Side-chain swaps in a minibinder against a plant autophagy-related protein

Target, an autophagy-related protein from Pentapetalae: MAKTSFKLQHPLERRQAEASRIREKYPDRIPVIVEKAERSDIPDIDKKKYLVPADLTVGQFVYVVRKRIKLSAEKAIFVFINNTLPPTAALMSAIYEENKDQDGFLYMTYSGENTFGSH

Starting binder, 72 residues: DDDDDEDVEFRAEDLPELGLILVWTDDGPFGAFPRGASPDAPLLLAYDDNEESERKQRRAIRAIRRYLEAQQ

This is the structural model for those sequences.
Amino acid sequence: MAKTSFKLQHPLERRQAEASRIREKYPDRIPVIVEKAERSDIPDIDKKKYLVPADLTVGQFVYVVRKRIKLSAEKAIFVFINNTLPPTAALMSAIYEENKDQDGFLYMTYSGENTFGSH
Amino acid sequence: DDDDDEDVEFRAEDLPELGLILVWTDDGPFGAFPRGASPDAPLLLAYDDNEESERKQRRAIRAIRRYLEAQQ
């Protein structure tokens, strides 16, 4: 249970400052936090923070997350934003503008089950 | 002259069905970028705001350039 969300481990002011620095330094990239859904038996990711090219699609990013957690080929992975599965063809830049947190990061949760956050 | 990152620890894997090139380390995938993009295009990278992260970015870019040149 010690593995808490990025927001619980870092004060808002610090998160805002970091996201602002990233956006200034890398204006063509999106700062993304990737965390595991607690209900899933899927492997933990060893790095939470990613700089994602603005023109990458959601589907392309999900594939990279799959590879980073070293998920076996027969197992599924789903990535959610605000408990909703985003369109795979959407650009990460569009997702960011609609869903970014007040701190300036985009938060994504991954799971081995399609039912997390499907409402 | 002499660069910090002459070691070829990063490797590229072409994923044509997804339009991506992955960049590998000995510990598995490090980053990615769209296939067919400029060698100078931004990479998807795991990031920390420190000099180690900057070095990894330079190494990943170098690995991508070597991969693209080898395809010529």

The site centres on the target strand from Lys49 to Pro53, which pairs with the binder's fourth strand through backbone hydrogen bonds. On one side, binder Tyr47 rests against target Ile22, Tyr26 and Leu51. On the other, binder Leu44 sits among target Val52, Pro53, Phe61 and Val64. The binder's other strands cover target Leu56 and the helix from Gln60 to Arg68, while acidic binder residues meet target Arg21, Lys25 and Lys47.

All structures and binding outcomes here are computational predictions, not measurements. Each variant is made from the current lead, initially the starting binder, and compared with it.

1. L45V alters the binder's fourth strand, where Leu45 shares a backbone hydrogen bond with target Leu51. Computed binding goes up, and the variant becomes the current lead. Val45 keeps the bond and also packs against Leu51, while binder Pro42 reaches target Pro53. Valine's branched side chain favors strands, which may steady the pairing.

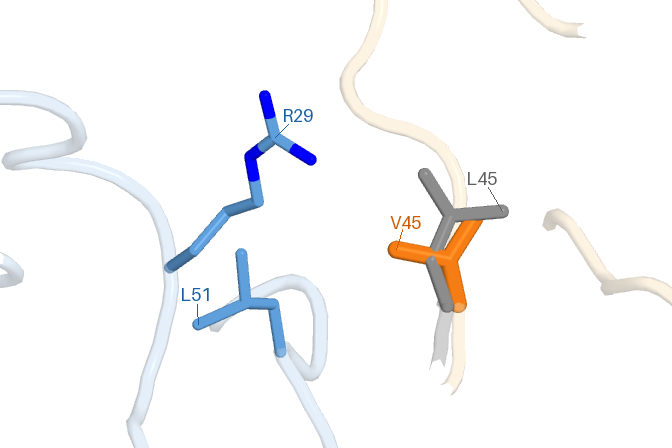
L45V beside target Arg29 and Leu51, with the old side chain gray, the new one orange and target residues blue. Each close-up shows one of several predicted models, with close polar atoms joined by dashes; the text counts only contacts that most of the models share.

2. Y47Q replaces a binder loop tyrosine that lies against target Ile22, Lys49, Tyr50 and Leu51 and hydrogen-bonds to Glu18 and the Lys49 backbone. Predicted affinity is far lower, so Tyr47 stays. The variant cannot be placed reliably on the target. Glutamine probably lacks the broad nonpolar face needed to cover this patch.

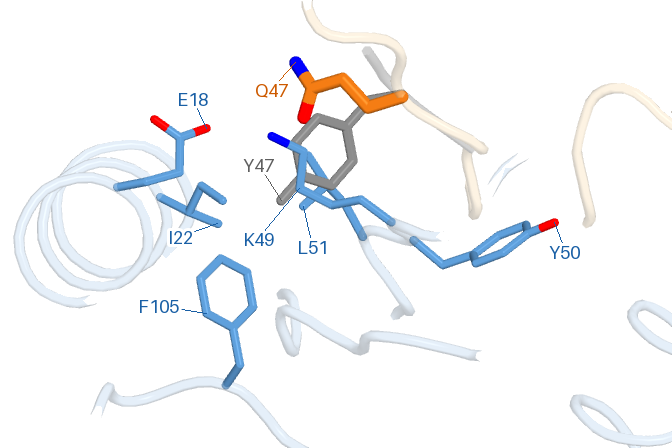
Y47Q among target Glu18, Ile22, Lys49, Tyr50, Leu51 and Phe105.

3. A12F and P34K come together. Binder Ala12, in the first strand, has no lasting target contact, and Pro34, in the third, touches target Leu56. Computed binding goes up sharply, and both swaps are carried forward. Lys34 still touches Leu56 and hydrogen-bonds to the backbone of target Asp55, while binder Leu20 also reaches Leu56. Phe12 makes no steady target contact but might support the fold, so neither swap can be credited alone.

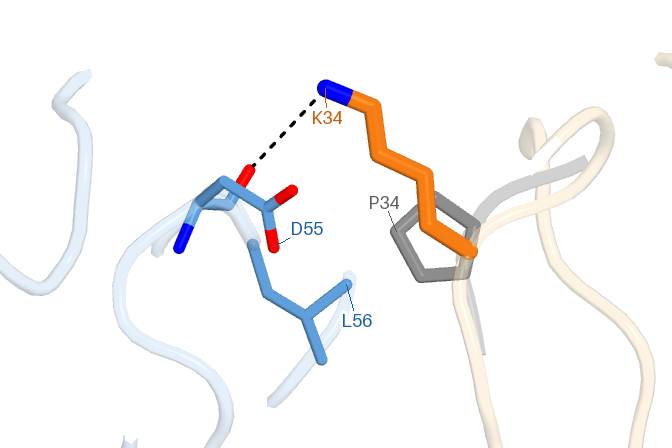
P34K beside target Asp55 and Leu56.

4. E54W changes the binder's helix, where Glu54 forms a salt bridge with target Lys25. Predicted affinity is about the same, and the swap is not kept. Trp54 lies against target Tyr26 and Leu51, so new nonpolar contact may offset the lost charge pair.

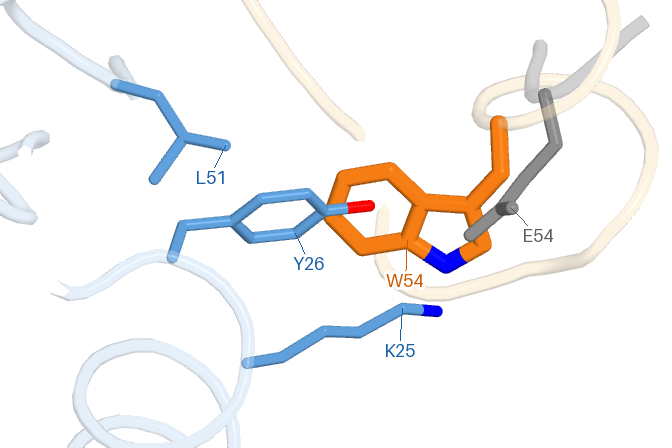
E54W with target Lys25, Tyr26 and Leu51.

5. Y47Q is now made in the lead carrying Phe12 and Lys34, where binder Tyr47 covers target Ile22, Lys49 and Leu51. Computed binding goes down, and the lead stands. Gln47 preserves the backbone hydrogen bond to Lys49 but loses the packing, which suggests that the ring supplies something backbone pairing cannot.

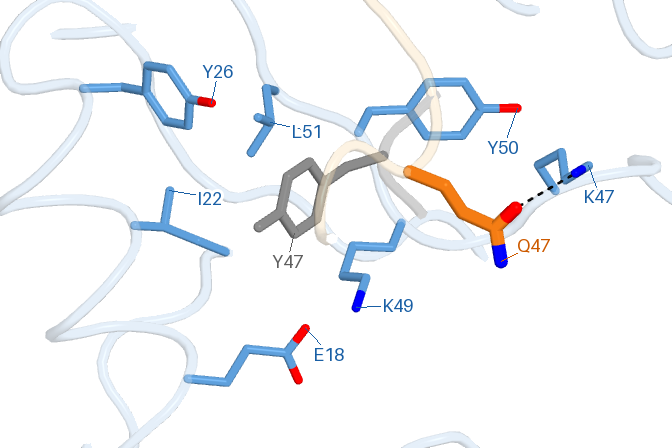
Y47Q near target Ile22, Tyr26, Lys49 and Leu51.

6. L15E puts an acid in the binder's first strand, where Leu15 leans on target Tyr63. With little change in predicted affinity, the lead keeps leucine. Glu15 both touches Tyr63 and hydrogen-bonds to it, perhaps making up for its smaller nonpolar surface.

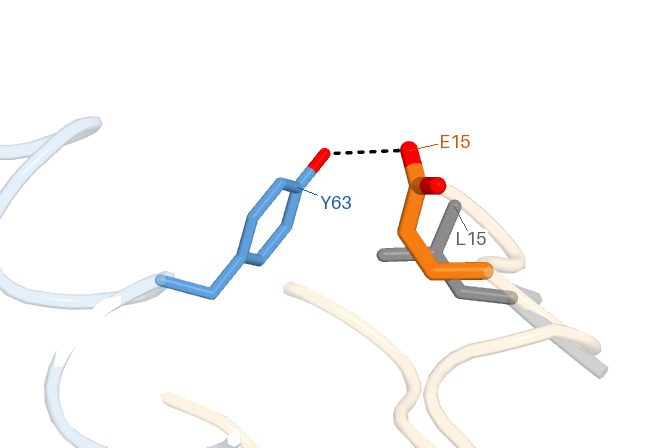
L15E next to target Tyr63.

7. L20K affects the binder's second strand, where Leu20 packs against target Leu56 and Gln60. Computed binding goes down steeply, and the swap is dropped. No dependable bound structure emerges. One plausible cause is the cost of partly burying a charge where a hydrophobic side chain fits.

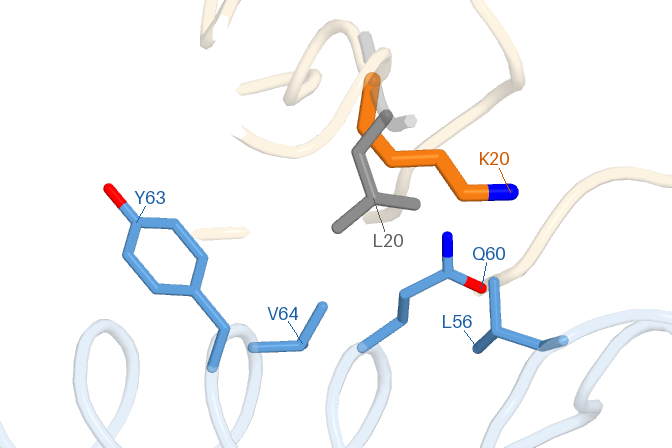
L20K facing target Leu56, Gln60, Tyr63 and Val64.

8. L20M and Y47I exchange the binder leucine on target Leu56 and Gln60 and the tyrosine on target Ile22, Lys49 and Leu51. Predicted affinity is much lower, and neither swap is kept. The binder's placement is too uncertain to assign contacts. Both replacements are hydrophobic, so shape probably matters at one or both positions.

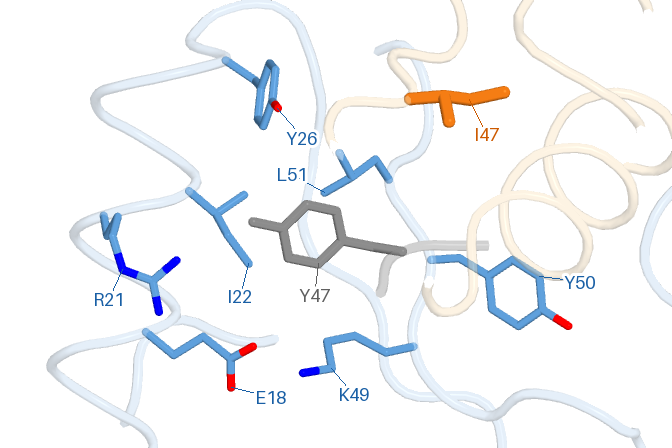
Y47I, overlaid on the lead's pose, near target Ile22, Tyr26, Lys49 and Leu51.

9. D3E and F30Y change binder Asp3, a loop residue without steady target contact, and Phe30, which grazes target Arg68 from the third strand. Computed binding holds about level, leaving the lead in place. Glu3 stays free of the target, and Tyr30 makes a backbone hydrogen bond to Arg68. Both swaps are conservative, which may explain the lack of effect.

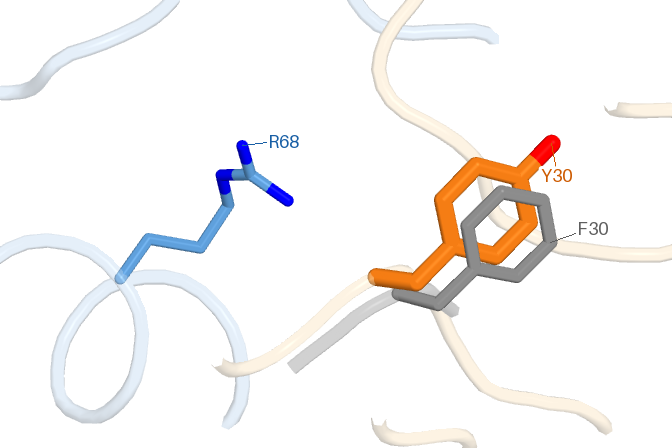
F30Y beside target Arg68.

10. L22P is paired with K34Q. Binder Leu22, in the second strand, rests on target Lys67, while Lys34 touches target Leu56 and bonds to the Asp55 backbone. The variant has far lower predicted affinity and is set aside. Pro22 only brushes target Tyr63, and Gln34 retains Leu56 but loses the hydrogen bond. Proline lacks a backbone amide hydrogen and may disturb the sheet, although either swap could be responsible.

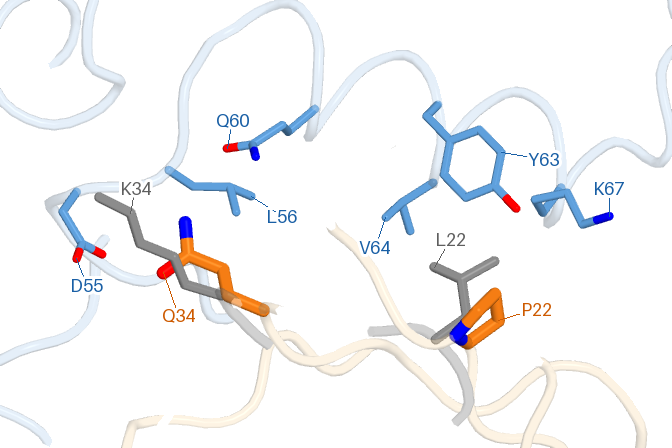
K34Q and L22P with target Asp55, Leu56, Tyr63 and Lys67.

11. K34R and A46D replace the binder lysine at target Asp55 and Leu56 and a fourth-strand alanine touching target Lys47 and Tyr50. Computed binding is essentially unchanged, as is the lead. Arg34 forms a salt bridge with Asp55, and Asp46 forms one with target Arg68. Binder Leu20, Pro29 and Val45 each lose some packing, which may cancel those gains.

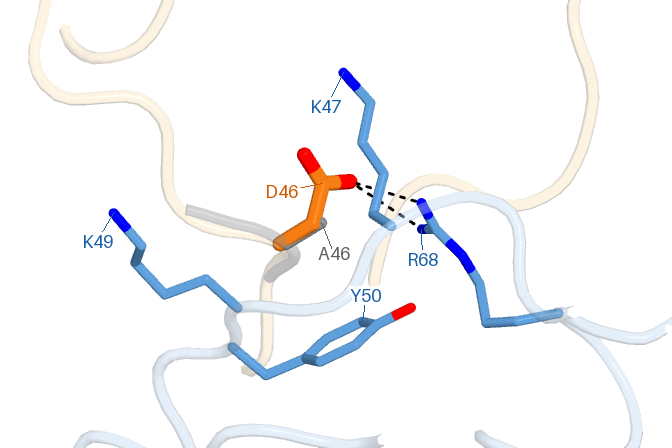
A46D among target Lys47, Lys49, Tyr50 and Arg68.

12. K34A and D48A shorten binder Lys34, which meets target Asp55 and Leu56, and loop residue Asp48, which pairs with target Lys47. Computed binding goes down by a wide margin, and both swaps are discarded. No reliable complex is predicted. Losing polar contacts at separate parts of the site may be the cause, but the share of each is unknown.

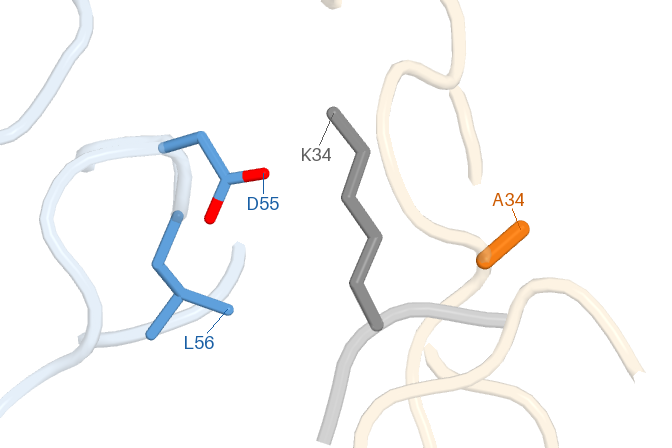
K34A near target Asp55 and Leu56.

13. L20T places a smaller, polar residue where binder Leu20 contacts target Leu56 and Gln60. Predicted affinity is far lower, so leucine remains. Thr20 hydrogen-bonds to Gln60 but gives up the packing. Together with L20K, this suggests that the position needs nonpolar bulk more than a polar bond.

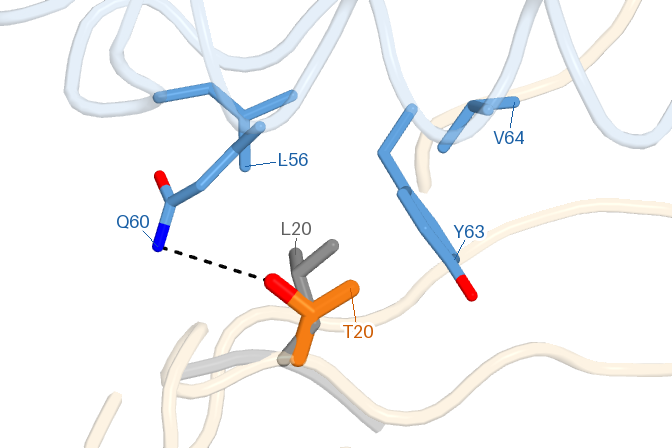
L20T opposite target Leu56, Gln60, Tyr63 and Val64.

14. D48Q and E54Q neutralize the binder acids that form salt bridges with target Lys47 and Lys25, respectively. Computed binding scarcely moves, and the swaps are not adopted. Gln48 makes only glancing contact with Lys47, and Gln54 hydrogen-bonds to Lys25. These salt bridges appear dispensable, which hints that K34A matters more in variant 12, though alanine and glutamine need not behave alike at position 48.

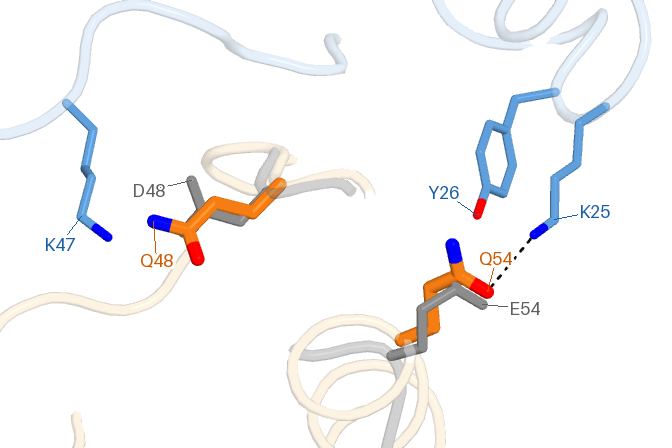
E54Q and D48Q with target Lys25, Tyr26 and Lys47.

15. F30V and V45L remove the binder ring that skims target Arg68 and restore leucine where Val45 bonds to and packs against target Leu51. Much lower predicted affinity follows, and the lead is retained. The bound arrangement is uncertain. Reversing the first swap probably contributes, and Phe30 may also support the binder's own fold.

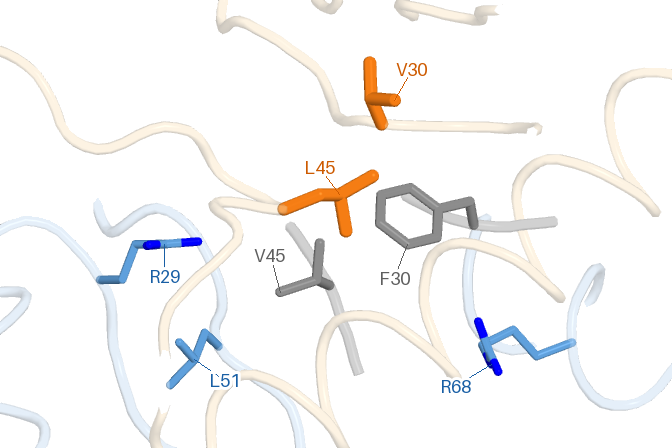
V45L and F30V, overlaid on the lead's pose, with target Arg29, Leu51 and Arg68.

16. L43P and A46V change binder Leu43, a loop residue whose backbone hydrogen-bonds to target Arg29, and Ala46, which touches target Lys47 and Tyr50. Predicted affinity is higher, making this variant the current lead. Both new residues keep those contacts. Nearby, binder Tyr47 reaches target Tyr26 and binder Asp48 pairs with target Lys49, although it also nears the like-charged Glu18 and some packing is lost elsewhere. Proline may stiffen the loop and valine may favor the strand, but their effects are not separated.

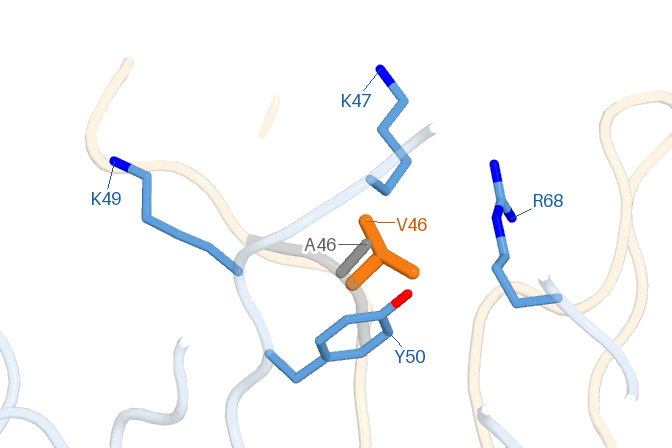
A46V among target Lys47, Lys49, Tyr50 and Arg68.

17. L20S and E54F replace binder Leu20, now resting on target Gln60, and Glu54, which pairs with target Lys25 and hydrogen-bonds to Tyr26. Computed binding goes down heavily, and neither swap is carried forward. Ser20 hardly reaches Gln60, and Phe54 only grazes Tyr26. Since position 54 tolerates tryptophan and glutamine in earlier variants, losing Leu20 is the likelier cause.

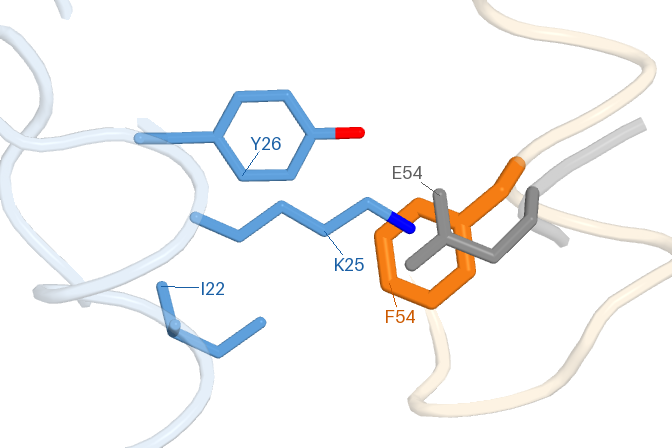
E54F near target Ile22, Lys25 and Tyr26.

18. F30Y, this time alone, adds a hydroxyl to binder Phe30, which lightly touches target Arg68. Predicted affinity stays about the same, so the lead keeps phenylalanine. Tyr30 touches Arg68 just as lightly, and binder Leu44 gains contact with target Leu56. Either ring seems to serve here.

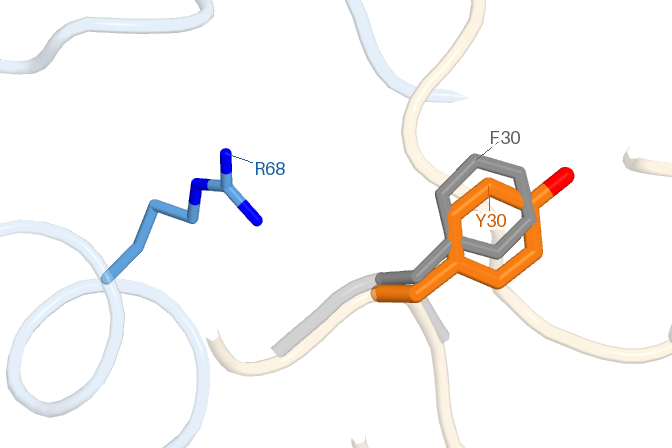
F30Y next to target Arg68.

The best design overall is variant 16, which carries A12F, P34K, L43P, L45V and A46V. Its predicted affinity is far higher than that of the starting binder, and its interface is modelled with confidence.

Final binder: DDDDDEDVEFRFEDLPELGLILVWTDDGPFGAFKRGASPDAPPLVVYDDNEESERKQRRAIRAIRRYLEAQQ

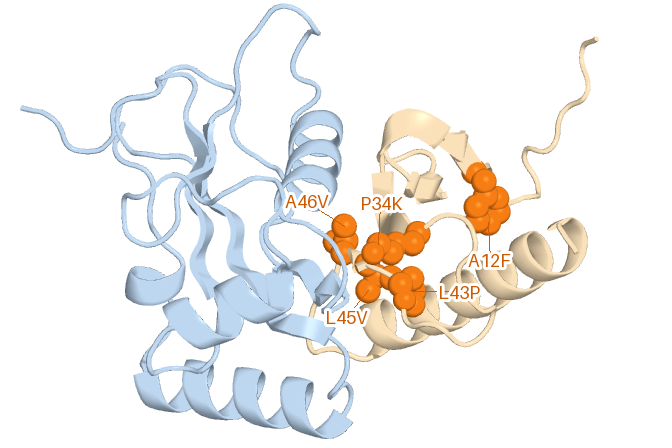
The final complex, with the target pale blue, the binder pale orange and side chains that differ from the start as orange spheres.

The predictions favor a binder that pairs its backbone with target Lys49 and Leu51 and covers the hydrophobic patches on either side. Valine suits binder position 45 better than leucine, and Pro43 with Val46 helps as a pair. Position 47 favors tyrosine, probably for its ring against target Ile22, Tyr26 and Leu51, and position 20 favors leucine against target Gln60. Binder Leu44 occupies the patch around target Phe61 and Val64, though no swap tests it. A long, positive side chain at position 34, near target Asp55, appears useful, but that evidence comes only from paired swaps.

Binder positions 15, 48 and 54 are more forgiving, and position 30 accepts phenylalanine or tyrosine. Extra salt bridges or hydrogen bonds do not reliably raise computed binding. The predictions argue against polar or charged residues at position 20 and glutamine at 47 and, less certainly, against proline in the second strand, an uncharged residue at 34 and loss of the ring at 30.